# Fitting a nanobody to an integron gene cassette protein

A tryptophan, the largest of the amino acids, sits in a loop of our target with an aspartate right beside it. The target is a bacterial integron gene cassette protein, and the binder is a nanobody, a single antibody domain with three variable loops called CDR1, CDR2 and CDR3.

Target sequence: MNQAIHFKTSMFDVSKEKENPINPIYGLSLLEWLRKKLEGRIDITEPDAEDWGWFSELEYEGNNYLIGACAFFEKGDDSTSEIEWVFQVHKHRNLKEKLFGQNKMTDSDGCFLFFKGLFDQEPGIKEVGVA

Starting nanobody: EVKLVESGGGLVQPGGSLRLSCAASGFPFPFPRMAWYRQTPGKQRDLVADITLTGRTNYGDSVKGRFTISRDNTKNTVYLQMNSLKPEDTAVYYCTADPSPNASGPSSSTSWGQGTQVTVSS

Co-folded model of the target and the binder:
Amino acid sequence: MNQAIHFKTSMFDVSKEKENPINPIYGLSLLEWLRKKLEGRIDITEPDAEDWGWFSELEYEGNNYLIGACAFFEKGDDSTSEIEWVFQVHKHRNLKEKLFGQNKMTDSDGCFLFFKGLFDQEPGIKEVGVA
Amino acid sequence: EVKLVESGGGLVQPGGSLRLSCAASGFPFPFPRMAWYRQTPGKQRDLVADITLTGRTNYGDSVKGRFTISRDNTKNTVYLQMNSLKPEDTAVYYCTADPSPNASGPSSSTSWGQGTQVTVSS
């Protein structure tokens, strides 16, 4: 079951993004861009940081999701070059759904496919794949 | 909290094989990078192998051709198939998970398992 989309892009200078206050993990730029791009269509929360990365939350077609973004970038890398990215989607399920095996994340999940399509169509994003 | 649980270690004769497993939890996604390190007493932990979410792998020179790293993203689990084992492979093997795919080595963001002992002895 796929929960990740990977691609390459030079659209973001990740060296200029606000630093994750916990660990040196980059990804904020993509989430900020998505929130702005989808304003008025999907309500995406302001990105927040954890020890494992940057994330936002959203509701899509009656389900709640957590989305995460990570750039293949370490301090000192060339931030102006094309960088590989991983974008991940996690479907929240309530306790009853988990206990009874209901509403599981699938390869055909509407939210996952929505973001896949969005990245497929973006001119500045290349080599889109799923993992 | 991220947790990593290794299994599959043990005692094996030279030339034998073992398969290590490491199950990760406490992270809502498959980790961008997972790896195996090993350590003998009095030495630094050495990279054995790593693997990215997209399946790209690296191996330490001493294990190339004998060890194979793989992962199952649906189970958030990484494996190390160890073939043609030698006495110098004796070590504690540690599973790691990184939220960044470009980790050039262990960092403060790296999660570590408790380790599993592998002993290669006749």

Every complex here is a computed model, and every effect on binding is judged from the modelled interface rather than measured. Each candidate adds mutations to the best design so far. Residues are numbered sequentially along each chain, not by an antibody scheme.

## 1. Positions 32, 100 and 102

The first candidate changes P to L at position 32 in CDR1, plus S to P at position 100 and N to Y at position 102 in CDR3. The starting nanobody has no reliable placement on the target, so the old residues have no assignable contacts.

Introduced into the binder, these mutations give a lower predicted affinity, and the starting design stays. The candidate cannot be placed reliably either, so contacts offer no explanation.

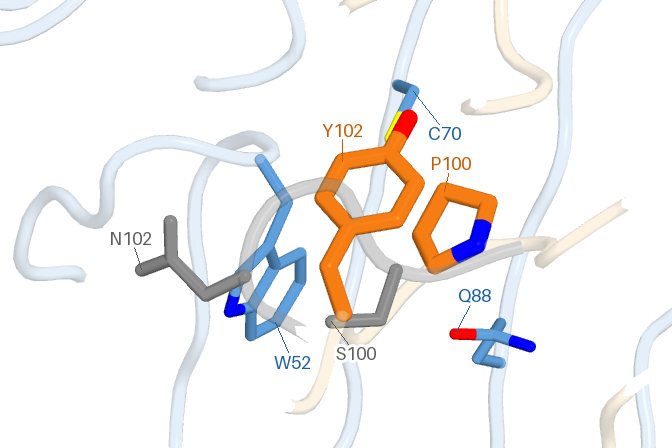
S to P at position 100 and N to Y at position 102, with the old binder laid onto the new pose, old side chains in gray, new ones in orange and target W52, C70 and Q88 in blue. These views use one predicted model apiece and draw its polar contacts as dashes; the discussion ignores those that don't recur across predictions.

## 2. Positions 54 and 108

Next come T to I at position 54 in CDR2 and S to P at position 108 in CDR3, again with no trustworthy earlier contacts.

This pair improves predicted affinity for the target and is carried forward. The nanobody now has a defined pose, with its I54 against target A131 and its P108 grazing target N23. A larger hydrophobic side chain or a stiffer loop could each help, and the two cannot be separated here.

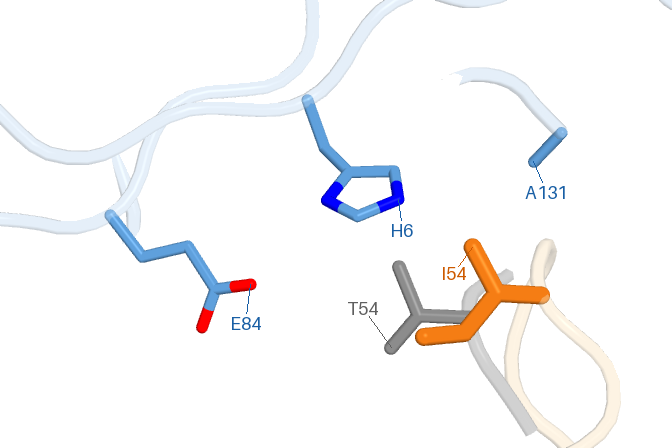
T to I at position 54, with target H6, E84 and A131.

## 3. Position 30

In CDR1, P to L at position 30 replaces a residue whose backbone hydrogen-bonds to target Q88.

The variant's modelled grip is far tighter than before, making it the best design so far. Binder L30 keeps that bond, and the changes appear elsewhere. In CDR2, T52 meets target F72, L53 meets target V86, and I54 trades target A131 for E84. Binder F29 loses target V89, and binder N102 loses a bond to the target's F72 backbone. Removing proline may free CDR1 enough for CDR2 to settle against the target's strands.

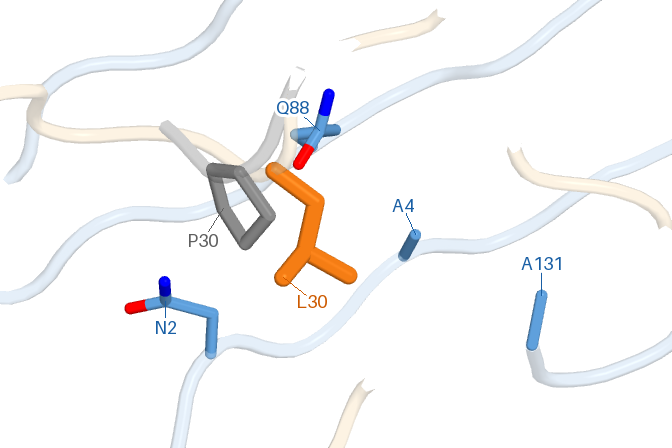
P to L at position 30, with target N2, A4, Q88 and A131.

## 4. Positions 32, 102 and 109

This candidate combines P to L at position 32, N to F at position 102 and S to G at position 109. Binder P32 grazes target C70, binder N102 hydrogen-bonds to the target's F73 backbone and rests on its E74, and binder S109 hydrogen-bonds to target N23.

Together they give a predicted affinity that is about the same, and none is kept. Binder L32 packs against target C70 and F72, and binder F102 stays on target E74, but both hydrogen bonds go, as does some packing by binder T52, P99 and P101. Gains and losses may cancel.

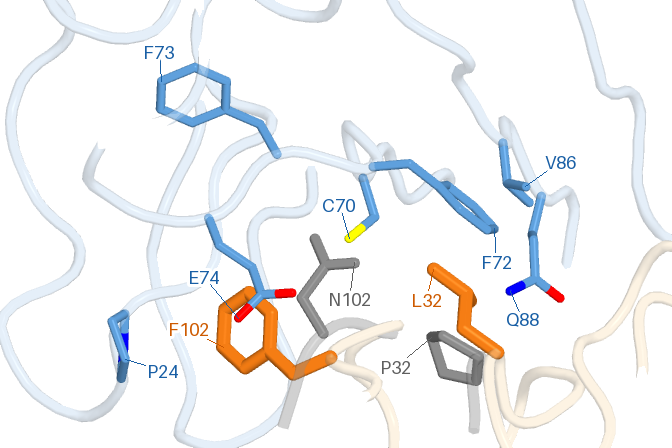
N to F at position 102 and P to L at position 32, with target residues including C70, F72, F73 and E74.

## 5. Positions 29, 54 and 102

Here the mutations are F to Y at position 29, I to S at position 54 and N to E at position 102. In CDR1, F29 nestles among target W52, L66, I67, G68, Q88 and H90. Binder I54 lies on target H6 and E84, and binder N102 meets target F73 and E74.

The set greatly weakens predicted affinity and is dropped. The nanobody docks differently: its Y29 moves to target A4, V86 and Q88, its S54 makes a backbone hydrogen bond to target E74, and its E102 only brushes target P24. The phenylalanine's niche may not accept an added hydroxyl, though any of the three could be responsible.

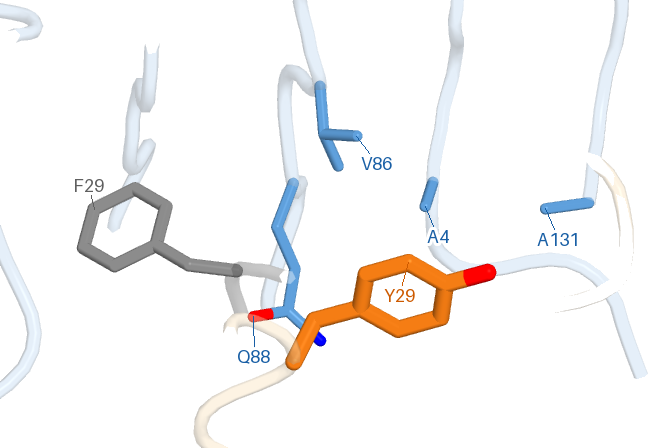
F to Y at position 29, with the old binder laid onto the new pose beside target A4, V86, Q88 and A131.

## 6. Position 99

P to F at position 99 alters a CDR3 residue lying against target I25 and W52.

The computed grip is neither much tighter nor much looser, so proline stays. Binder F99 keeps target W52 and exchanges I25 for D51. Binder N102 gains packing on target F72 and F73, while binder S109 loses its bond to target N23. The larger ring seems to redistribute contact without net benefit.

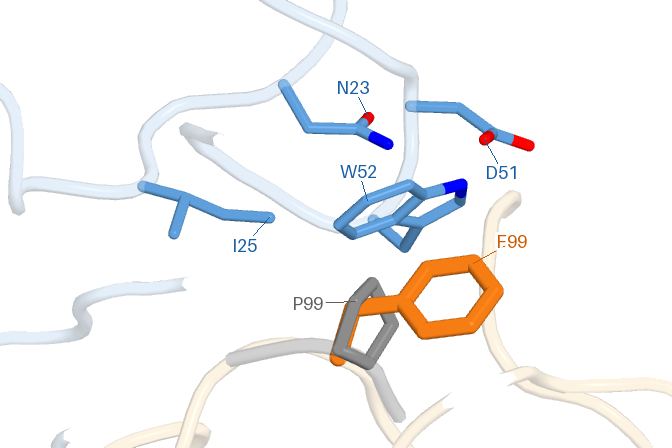
P to F at position 99, with target N23, I25, D51 and W52.

## 7. Position 102

Now N to Y at position 102 comes alone. The asparagine bonds to the target's F73 backbone and leans on its E74.

In the binder, this mutation roughly conserves predicted affinity and is not adopted. The tyrosine lies across target F72, F73 and E74 without the hydrogen bond, so broader packing probably just compensates for the lost polar contact.

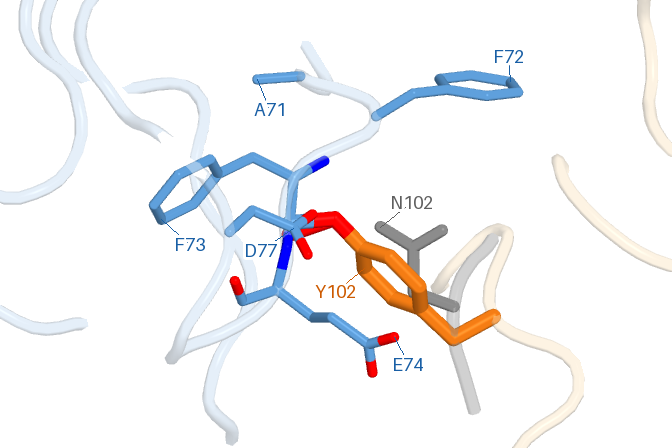
N to Y at position 102, with target A71, F72, F73, E74 and D77.

## 8. Position 53

L to I at position 53 changes a CDR2 residue that rests on target V86.

The swap improves predicted affinity and joins the best design so far. Isoleucine touches the same valine, so the contacts do not explain the gain. It branches closer to the backbone than leucine, a shape that may fit this strand surface better.

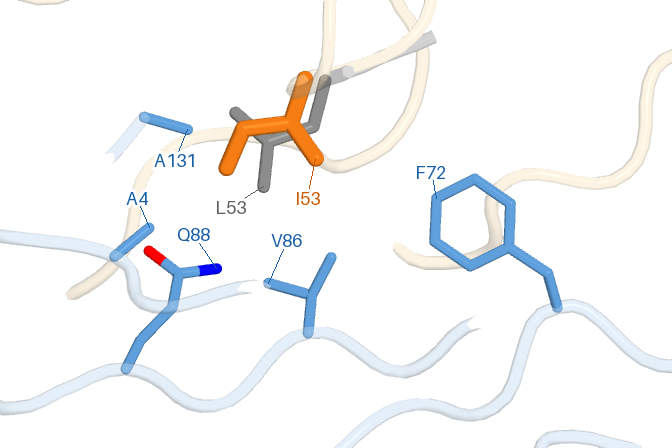
L to I at position 53, with target residues including A4, F72 and V86.

## 9. Positions 29, 30 and 99

This candidate carries F to M at position 29, L to D at position 30 and P to S at position 99. Binder F29 fills its niche by target W52 and H90, binder L30 bonds through its backbone to target Q88, and binder P99 touches target I25 and W52.

Its modelled grip is far looser, and it is discarded. Binder D30 and S99 keep their predecessors' partners, but binder M29 misses target G68. Binder P28 slips from target L66 and H90 onto W52, and binder S100 loses its packing on target I25. Flexible methionine may support CDR1 less well than a flat ring, although the new charge or the lost proline could also matter.

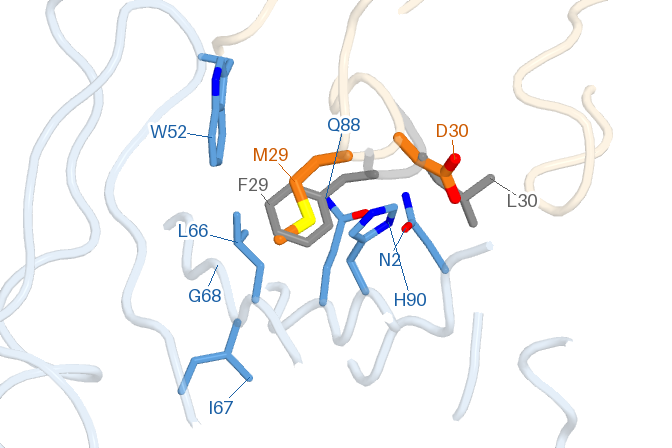
F to M at position 29 and L to D at position 30, with target residues including W52, L66, G68, Q88 and H90.

## 10. Position 100

S to N at position 100 enlarges a CDR3 residue that touches target I25.

This leaves predicted affinity essentially as it is, and serine remains. Asparagine meets the same isoleucine, and binder N102 picks up target F72. The new amide finds no hydrogen-bond partner on the target, which may be why it adds little.

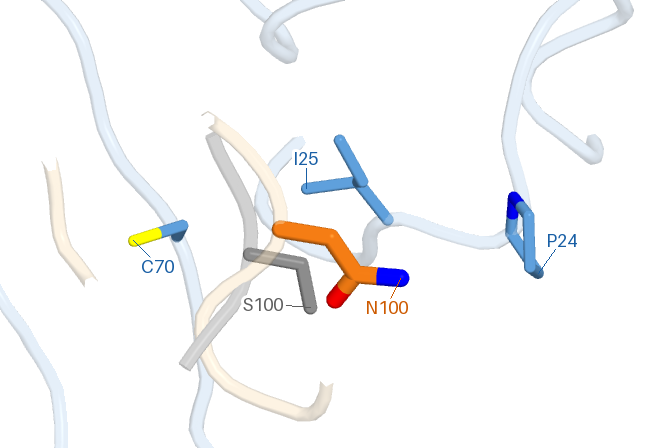
S to N at position 100, with target P24, I25 and C70.

## 11. Position 109

S to G at position 109 removes the CDR3 hydroxyl that hydrogen-bonds to target N23.

The variant's expected grip is about the same as before, and it is not kept. Glycine only skims target N23, binder S100 loses packing on target I25, and binder S104 gains a hydrogen bond to target E74. The serine's bond appears dispensable or easily offset.

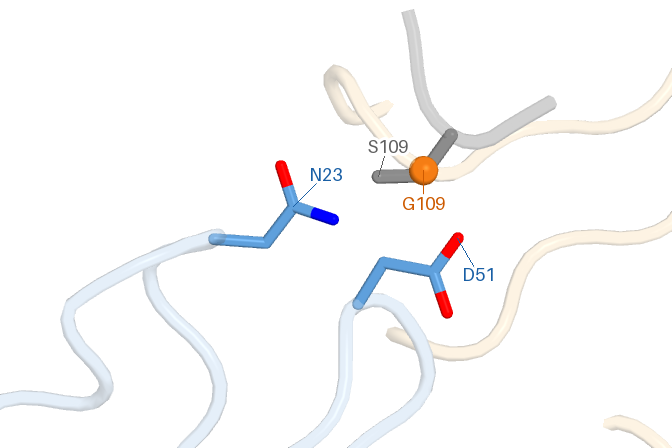
S to G at position 109, with target N23 and D51.

## 12. Positions 105, 108 and 110

Three CDR3 mutations arrive together: G to R at position 105, P to D at position 108 and T to Y at position 110. None of the old residues touches the target consistently.

The modelled grip is tighter than before, and all three are carried forward. Binder Y110 hydrogen-bonds to target D51 and packs against both it and the neighbouring W52, while binder R105 and D108 make no lasting contact. Tyrosine suits that spot, offering a hydroxyl to the acid and a ring to the tryptophan. It is a plausible source of the gain, but is not tested alone.

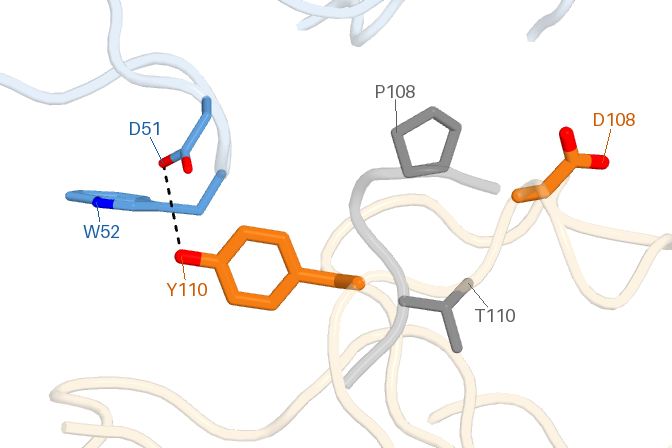
T to Y at position 110 and P to D at position 108, with target D51 and W52.

## 13. Positions 28, 29 and 100

The mutations are P to H at position 28, F to I at position 29 and S to Y at position 100. In CDR1, P28 lies on target L66 and H90, with a backbone bond to the latter. Binder F29 occupies its usual niche, and binder S100 brushes target I25 and C70.

Introduced together, they give a sharply reduced predicted affinity and are dropped. Binder H28 keeps target H90 but loses L66, and binder I29 reaches only target W52 and Q88. Binder Y100 packs against target P24, I25 and E74, yet other contacts vanish, including binder Y110's bond to target D51. An underfilled niche at position 29 is one likely contributor.

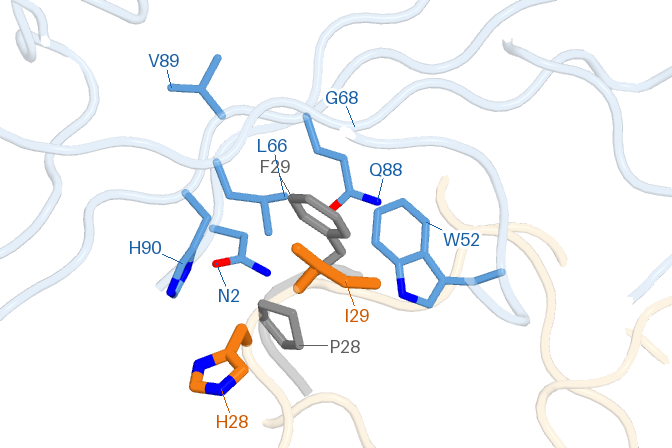
F to I at position 29 and P to H at position 28, with target residues including W52, L66, Q88 and H90.

## 14. Positions 28, 32 and 102

This candidate has P to T at position 28, P to Y at position 32 and N to Y at position 102. Beforehand, binder P28 holds target L66 and H90, binder P32 rests on target C70, and binder N102 meets target F73 and E74.

The combination greatly weakens computed affinity and is set aside. The pose shifts: binder T28 has no stable contact, binder Y32 engages target D51 and W52, and binder Y102 touches target F72. Binder F31 moves onto target W52 as binder F27 and F29 leave it. Since tyrosine at 102 is tolerated alone in candidate 7, suspicion falls on the proline replacements, which may reshape CDR1.

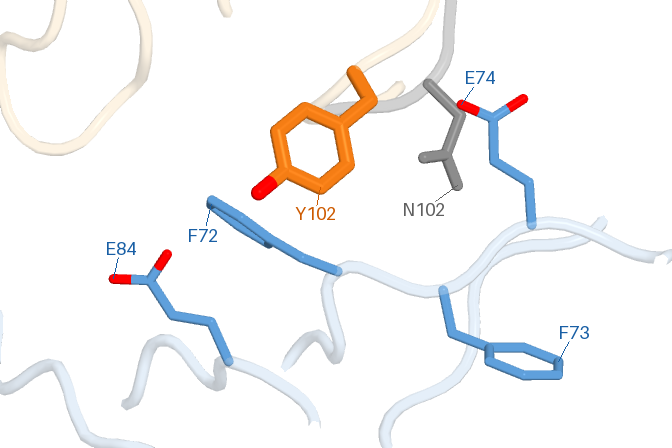
N to Y at position 102, with target F72, F73, E74 and E84.

## 15. Position 53

I to K at position 53 replaces the CDR2 residue now lying on target A4 and V86.

The variant's predicted grip is far looser, so isoleucine stays. The nanobody no longer has a reliable placement. A likely reason is that alanine and valine offer nothing to offset the cost of taking a charged lysine out of water.

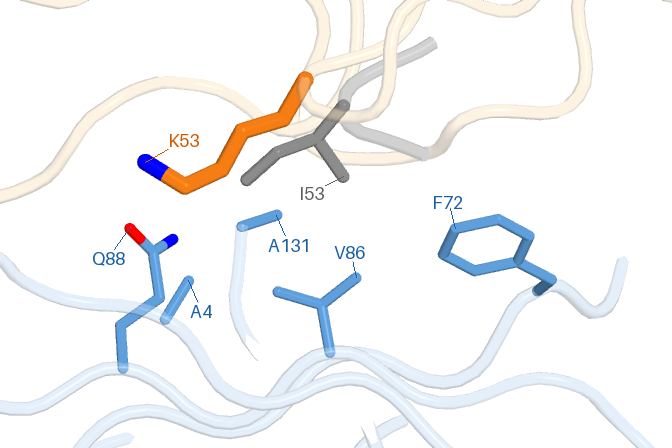
I to K at position 53, with target residues including A4, F72 and V86.

## 16. Position 102

N to E at position 102 now comes alone, replacing the amide that bonds to the target's F73 backbone and touches its E74.

Introduced into the binder, it gives a much lower predicted affinity and is rejected. The glutamate still lies against target E74, putting two negative charges close together. The hydrogen bond is gone, and binder L30 loses target N2. Uncharged tyrosine gives up the same bond with no clear penalty, so repulsion is the likelier cause.

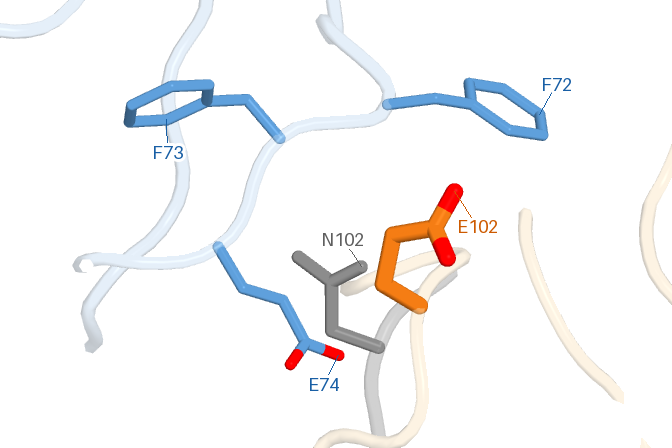
N to E at position 102, with target F72, F73 and E74.

## The final design

Candidate 12 is the best overall, with a confidently modelled interface and far better predicted binding than the start. Its net changes are P to L at position 30, L to I at position 53, T to I at position 54, G to R at position 105, S to D at position 108 and T to Y at position 110.

Final nanobody: EVKLVESGGGLVQPGGSLRLSCAASGFPFLFPRMAWYRQTPGKQRDLVADITIIGRTNYGDSVKGRFTISRDNTKNTVYLQMNSLKPEDTAVYYCTADPSPNASRPSDSYSWGQGTQVTVSS

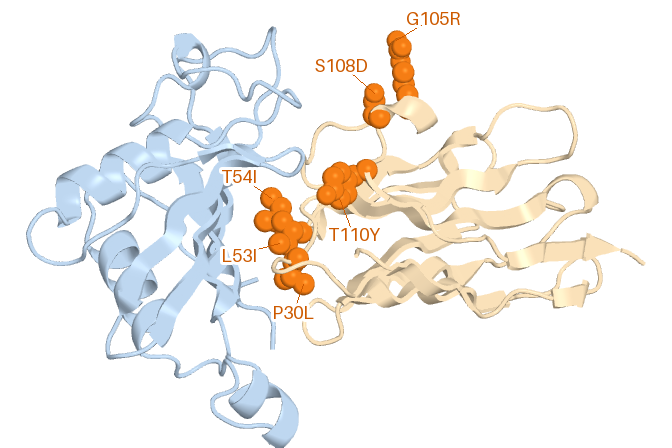
The whole final complex, with the target in pale blue, the binder in pale orange and side chains that differ from the start as orange spheres.

## What this target wants from a binder

In CDR1, the predictions favor phenylalanine at position 29, seated among target W52, L66, I67, G68, Q88 and H90. Around it they favor proline at 28 against target L66 and H90, and leucine over proline at 30, where the backbone bonds to target Q88. Every candidate replacing binder P28 or F29 fares far worse in the models, though always with other mutations present.

In CDR2, they favor branched hydrophobic side chains: isoleucine at 53 on target A4 and V86 and, less certainly, isoleucine at 54 on target H6, F72 and E84. Nearby, binder R56 forms a salt bridge with target E84, whose contribution is untested.

In CDR3, they favor an uncharged residue at 102 beside target E74, and probably tyrosine at 110 against target D51 and W52. Binder positions 99, 100 and 109 each accept the single mutation tried there with little predicted effect.

The models argue most clearly against lysine at binder position 53, on a hydrophobic patch, and against glutamate at binder position 102, next to one of the target's own acids.